The target is UPF0342 protein HMPREF9703_00954, with this sequence: MSVNIYDAANQLERDLRKTDQYKKLEEAFETLQKDDEAKALFDQFRLTQQTLQQKQMTGQEIGEDEAKQAQELSQKVGNNDVLSELIQAEQELGQMIEEINQIALKPIQELYQANQPKQPDLSVVPDEAENSEDN

Our starting binder is a nanobody, numbered sequentially along its chain like the target: EVQLVESGGGLVQPGGSLTLSCAASGFLVSLSTMAWYRQAPGKKRELVAAIALGGRTEYMDSVKGRFTISRDNAKNSVYLQMNSLRAEDTAVYYCARRPHGPLNLESWGQGTLVTVSS

Backbone model:
């Protein structure tokens, strides 16, 4: 009988909700919702991240004053206890999700690793080796 | 596109030092939590050091006092100064941008090999 992989995926979703990492993030958002000052700072931080990332990706210059203001905002966020707990919770949950992803990908990675094209032997005739082993 | 490029790895004798560098593009290091991870052959990847938005640093116990993470916002780069190296520090070292939003996964570099051997 073949396995129904989506039964396992649905169980993972249920178990994820019970993890300490998920509960910590849930609690951090509950705390954020009760703190108008922290929420305003968080929204400002996210908007600034998006804006400056977009400038960098489109080749626009980031001015010295703009970079200084972003650095000061980053310090305010890092020194705010509510936001620090939220960001730490995001990082812990994100790390867990990445580990789960690597577990799920492992059998596929093993197949591709076992079927990689051979690399050319660098001690062989150099003028021709680069053309013969490409996939 | 987000890229992280590590450099500075190599062969070093026990007790020696190396500085690892990580050049970032596609995002600002100053607005990110940055980290160094390492993975020895056959071992689980482990967090070595992290530097938070406010500049606070965190280290695994076995490297405290020997390793220092830092960043240079003007060069959009992160560094790992490794002193008093031991054979157990032999690993591929990875620079990473840690999760930076509700569902944003870590971004990783390709790694740089550090070998500590006589």
């Amino acid at each position: 009988m073949s396995v129904n992989i989506y039964d396992a995926a649905n169980q993972l979703e249920r178990d994820l909700r019970k993890t300490d990492q998920y509960k910590k993030l849930e609690e951090a958002f509950e705390t954020l919702q009760k703190d108008d000052e922290a929420k305003a700072l968080f929204d400002q931080f996210r908007l600034t991240q998006q804006t400056l990332q977009q400038k960098q990706m489109t080749g626009q210059e980031i001015g010295e004053d703009e970079a200084k203001q972003a650095q000061e905002l980053s310090q305010k966020v890092g020194n705010n206890d509510v936001l620090s707990e939220l960001i730490q919770a995001e990082q812990e949950l994100g790390q867990m999700i990445e580990e789960i992803n690597q577990i799920a990908l492992k059998p596929i990675q093993e197949l591709y690793q076992a079927n990689q094209p051979k690399q050319p032997d660098l001690s062989v005739v150099p003028d021709e080796a680069e053309n013969s082993e490409d996939n | 596109e987000v890229q992280l490029v590590e450099s500075g790895g190599g062969l070093v004798q026990p007790g020696g030092s190396l500085t690892l560098s990580c050049a970032a593009s596609g995002f600002l290091v100053s607005l990110s939590t940055m980290a160094w991870y390492r993975q020895a052959p056959g071992k689980k990847r482990e967090l070595v050091a992290a530097i938070a938005l406010g500049g606070r640093t965190e280290y695994m116990d076995s490297v405290k006092g020997r390793f220092t993470i830092s960043r240079d916002n003007a060069k959009n780069s992160v560094y790992l100064q490794m002193n008093s190296l031991r054979a157990e520090d032999t690993a591929v070292y990875y620079c990473a941008r840690r999760p930076h939003g509700p569902l944003n996964l870590e971004s990783w570099g390709q790694g740089t090999l550090v070998t500590v051997s006589s």

Every structure and outcome here is computed, with no affinity measurement behind it.

We begin with S30→Y; predicted binding to the target is enhanced. In CDR1, the first binding loop, the binder's S30 hydrogen-bonds through its backbone to target S74. Tyrosine keeps that bond and also lies against target A70 and Q71, while binder G101 picks up a backbone hydrogen bond to target E90. The ring probably helps by covering helix surface that serine is too short to reach. This variant becomes the parent sequence, our standard for comparison.

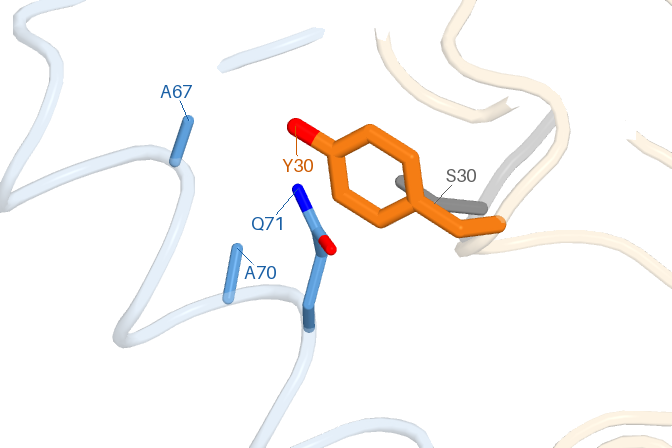
S30→Y is shown with the old side chain in gray, the new one in orange, and target A67, A70 and Q71 in blue. Dashes in these pictures mark polar contacts in a single prediction; the text goes by what most predictions agree on, which may be fewer bonds.

G54→Y, by prediction, leaves the binder holding the target far less tightly than the parent sequence does. This CDR2 glycine only grazes target S74, Q75 and G78, and with tyrosine the binder has no reliable placement. A bulky, rigid ring may not fit so close to the helix. We keep glycine.

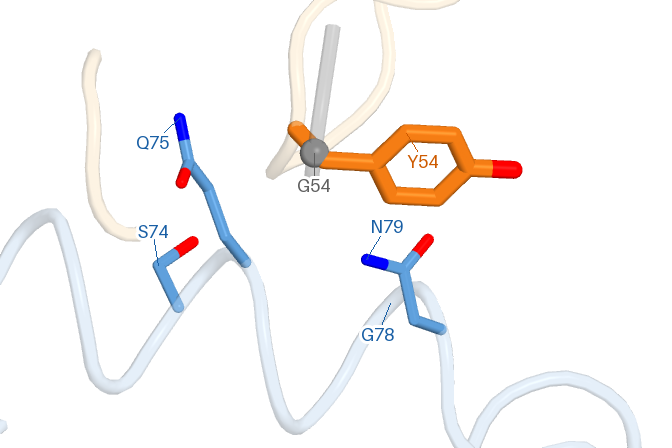
G54→Y appears beside target S74, Q75, G78 and N79.

Next, Y30→H on the binder: computed binding is sharply down against the parent sequence. Tyrosine rests on target A70 and Q71, whereas histidine yields no trustworthy complex. Being aromatic is apparently not enough, and the smaller, more polar ring may suit this patch poorly. Tyrosine stays.

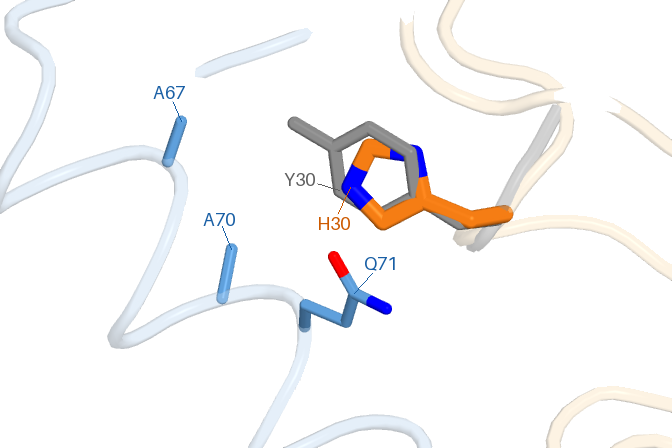
Here is Y30→H, with target A67, A70 and Q71.

Given F27→S and L53→W together, we expect greatly diminished binding. In the parent sequence, F27 of CDR1 touches target Q53, and L53 of CDR2 sits on the hydrophobic target residues F45 and V77. The variant cannot be placed with confidence. Serine could forfeit one contact and tryptophan could crowd the other, but we cannot separate their effects. Neither is retained.

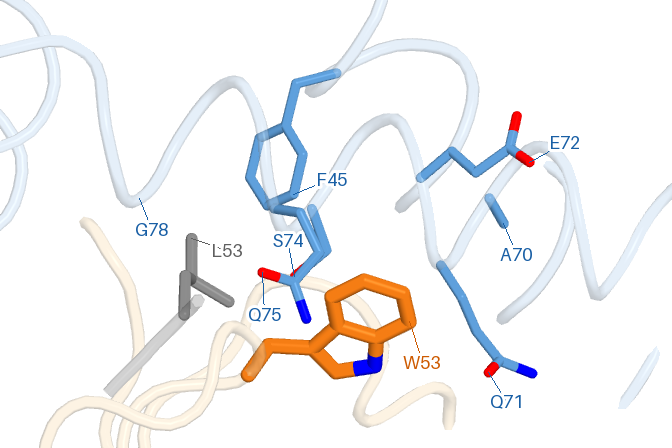
L53→W is drawn with the variant laid onto the earlier design's pose, near target F45, S74, Q75 and G78.

Modelled with the target, the L53→F variant binds far less favorably than the parent sequence. Leucine's fit against target F45 and V77 gives way to a complex too uncertain to interpret. Both side chains are hydrophobic, so the likely issue is shape, with a branched chain fitting where a broad, flat ring does not. We stay with leucine.

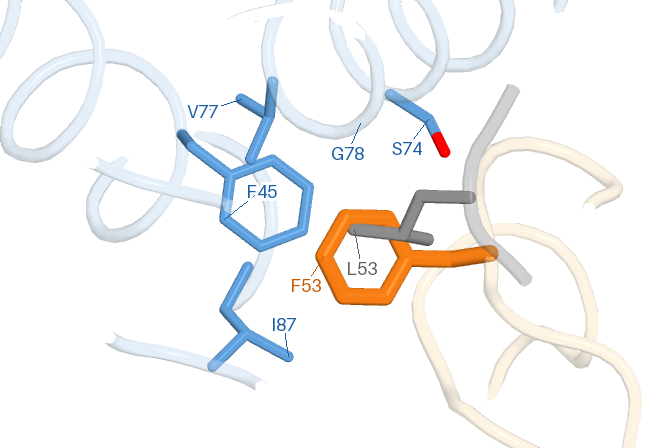
L53→F is seen among target F45, S74, V77, G78 and I87.

The bottom line on T33→Y is poorer predicted binding. The CDR1 threonine both packs against target Q91 and hydrogen-bonds to it, and tyrosine keeps only the packing. Binder P99 also loses touch with Q91, and binder E106 comes near target E98, another negative charge. Tyrosine presumably holds its hydroxyl too far out to replace the bond, and the substitution is dropped.

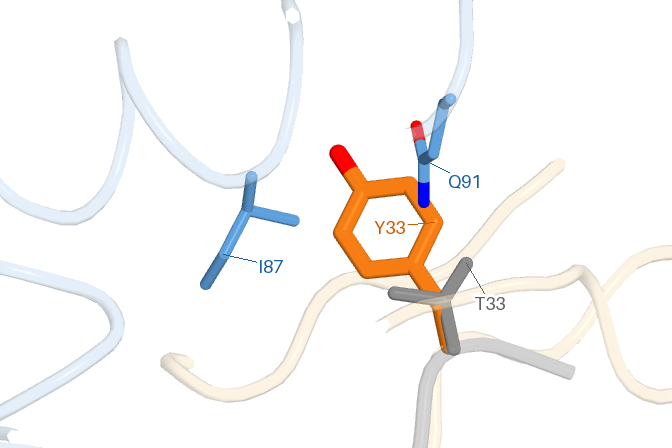
T33→Y is shown with target I87 and Q91.

Now take Y30→D with R97→K; predicted binding is severely diminished. The parent sequence uses Y30 to cover target A70 and Q71, and R97, in CDR3, to hydrogen-bond to target Q53. No dependable arrangement emerges for the variant. Aspartate trades a ring for a charge, and lysine lacks arginine's broad hydrogen-bonding tip, so either or both could be responsible. Both are set aside.

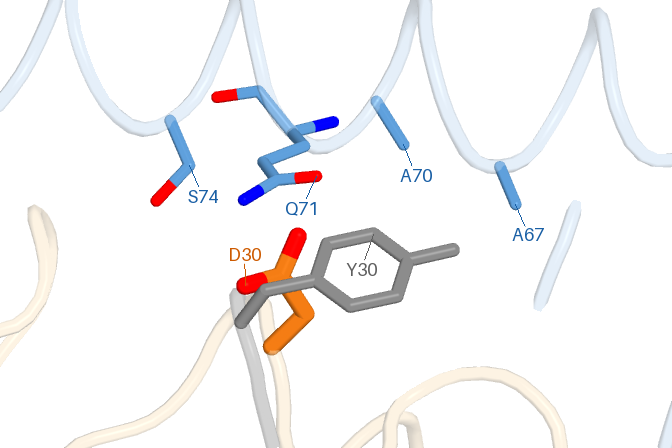
Y30→D appears with target A67, A70, Q71 and S74.

P99→G with L105→P, according to the prediction, leaves the binder holding on about as tightly as the parent sequence. In CDR3, P99 meets target Q91 and G94, and L105 meets target I97. Afterward, the glycine merely brushes Q91 and the new proline has no consistent partner. Binder G101 loses its bond to target E90, while binder R56 gains one to target S84. That gain may offset the losses, though the contacts do not fully explain the tie. The parent sequence stands.

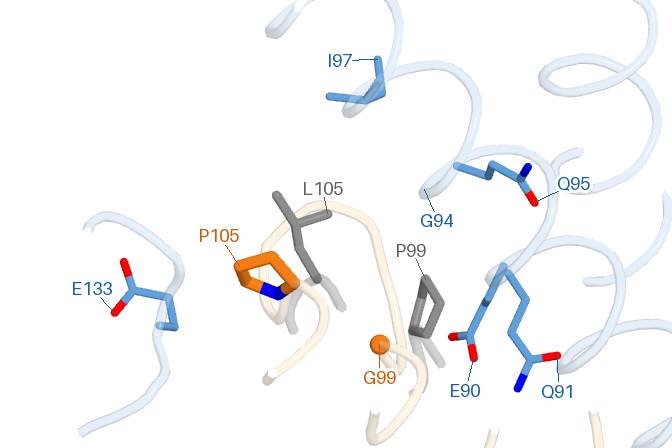
P99→G and L105→P are drawn near target E90, Q91, G94, Q95 and I97.

Then L31→N on the binder: modelled binding is far below that of the parent sequence. This CDR1 leucine nestles among target F45, Q49, L52 and A70, with a backbone hydrogen bond to Q49. Asparagine leaves the binder without a convincing position. It is similar in size, so the probable cost is putting a polar amide into largely nonpolar surroundings. Leucine remains.

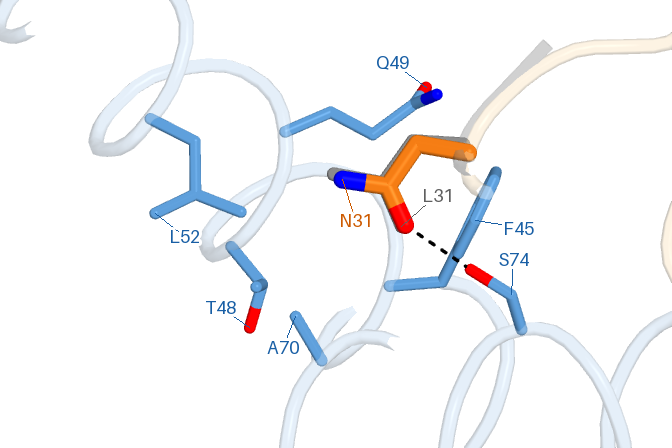
L31→N is shown among target F45, T48, Q49, L52, A70 and S74.

Given Y30→K, the expectation is much weaker binding. In place of tyrosine's contacts with target A70, Q71 and S74, we have no credible complex to inspect. A flexible, charged chain may be a poor stand-in for the ring, although lost packing cannot be the whole story, since the starting serine manages without it. We keep Y30.

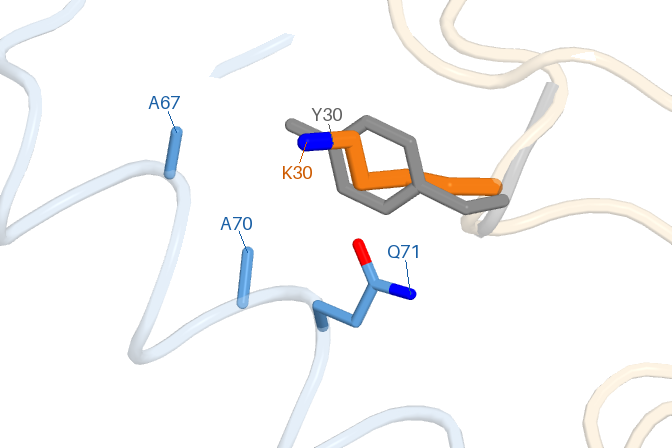
Y30→K is seen beside target A67, A70 and Q71.

In the modelled complex, the E106→H variant binds more favorably than the parent sequence. The CDR3 glutamate hardly reaches target Q95. Histidine settles against target Q95 and E98 and hydrogen-bonds to E98, while binder L105 adds contact with target G94. The gain plausibly comes from replacing a negative charge near an acidic residue with a hydrogen-bond donor. H106 joins Y30 in the parent sequence.

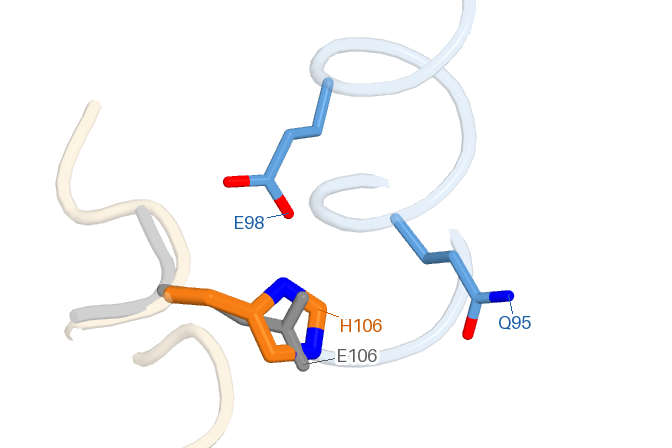
Here is E106→H, with target Q95 and E98.

For H106→N, the bottom line is weaker computed binding. Histidine's packing on target Q95 and E98 disappears along with its hydrogen bond, and asparagine finds no lasting contact. Elsewhere, binder F27, L31 and P99 lose their packing against target Q53, F45 and G94, respectively. Asparagine can donate hydrogen bonds too, which suggests that histidine's reach and ring surface matter. Histidine stays.

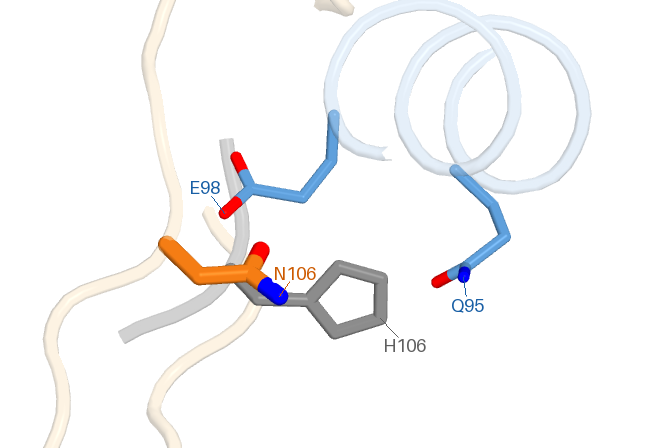
H106→N is drawn next to target Q95 and E98.

Consider G54→N with R56→L; predicted binding is enhanced. Where the binder's glycine only skims the helix, asparagine lies against target Q75 and G78. It makes a backbone hydrogen bond to Q75 and also bonds to target N79 and the backbone of G78. Nearby in CDR2, R56 gives up its own bond to that G78 backbone, and leucine makes no stable contact. The new bonds point to asparagine, a compact polar group that may fit where tyrosine could not, but neither substitution is tested alone. Both enter the parent sequence.

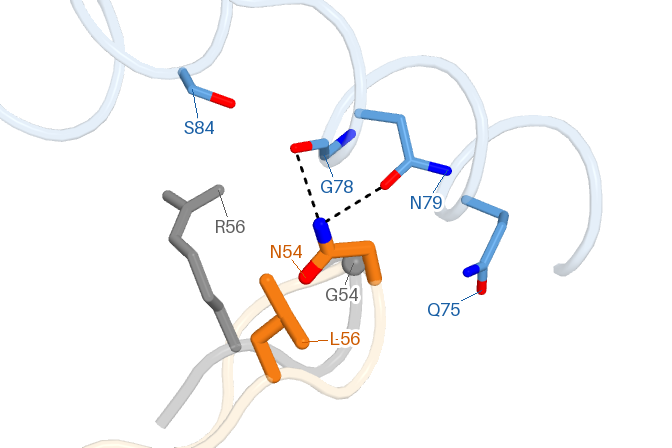
G54→N and R56→L appear with target Q75, G78, N79 and S84.

H100→K is predicted to leave the binder attached less tightly. The CDR3 histidine makes only glancing contact with target R46, Q49 and E90. With lysine, a backbone hydrogen bond forms to R46 and binder P102 meets E90, but the binder shifts, and its P99 and L105 both come away from target G94. Even a lightly engaged residue, it seems, can help position its loop. We keep H100.

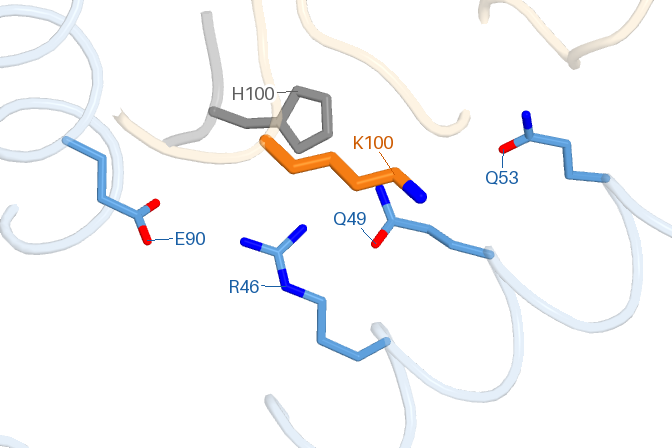
H100→K is shown near target R46, Q49, Q53 and E90.

Now Y30→R with L31→S on the binder: computed binding is down against the parent sequence. Arginine forms a salt bridge with target E64, touches A67 and Q71, and hydrogen-bonds to Q71, while tyrosine's contacts with A70 and S74 pass to the serine. Serine also hydrogen-bonds to target Q49, but lacks leucine's packing on F45, Q49 and L52. The binder moves, its F27 and T33 lose their packing on target Q53 and Q91, and its N54 loses the backbone bond to target Q75. The new polar contacts apparently do not repay these losses, though we cannot assign the result to either substitution. Neither is carried forward.

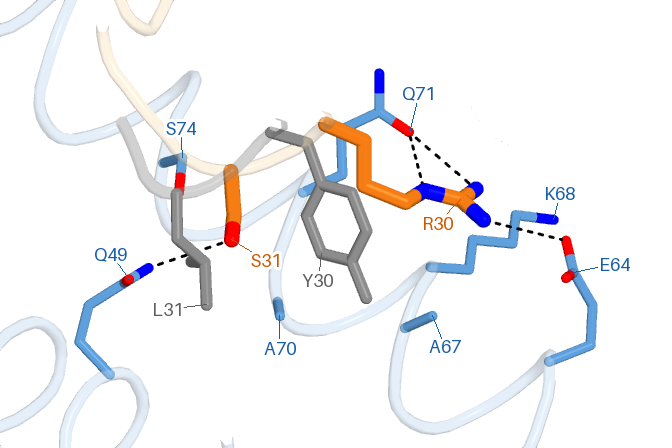
Y30→R and L31→S are drawn with target Q49, E64, A67, A70, Q71 and S74.

The best variant overall carries S30→Y, G54→N, R56→L and E106→H. It is predicted to bind far better than the starting design, with moderate confidence in the modelled interface.

Here is its sequence: EVQLVESGGGLVQPGGSLTLSCAASGFLVYLSTMAWYRQAPGKKRELVAAIALNGLTEYMDSVKGRFTISRDNAKNSVYLQMNSLRAEDTAVYYCARRPHGPLNLHSWGQGTLVTVSS

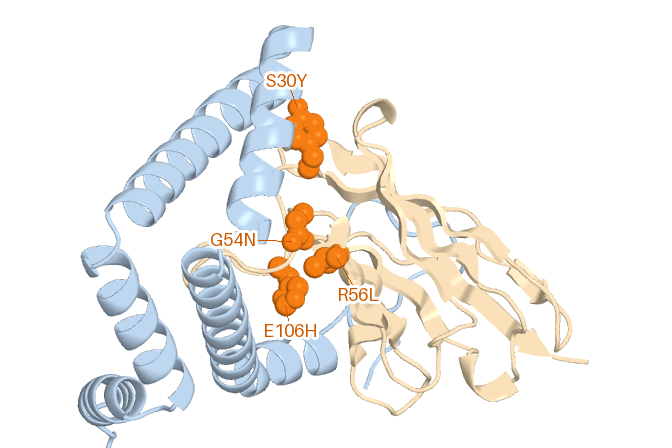
The whole final complex shows the target in pale blue and the binder in pale orange, with side chains that differ from the start as orange spheres.

So what does this target want? The predictions favor a binder that meets its helices with all three loops. In CDR1, they favor tyrosine at 30 over target A70 and Q71, leucine at 31 against target F45 and L52, and a small hydrogen-bonding threonine at 33 beside target Q91. In CDR2, they favor leucine at 53 on target F45 and V77, and asparagine at 54 along target Q75, G78 and N79, at least when paired with leucine at 56. In CDR3, they favor histidine at 106, offering a ring and a hydrogen bond to target E98. Binder F27, L28, R97, R98, P99 and L105, with framework N73 and W108, complete the modelled interface, though no variant isolates their contributions.

The predictions disfavor large rings at binder positions 33, 53 and 54, polar replacements at 31, histidine or charged residues at 30, lysine at 100, and glutamate or asparagine at 106. They also caution against adding a hydrogen bond or salt bridge at the expense of packing across the rest of the interface.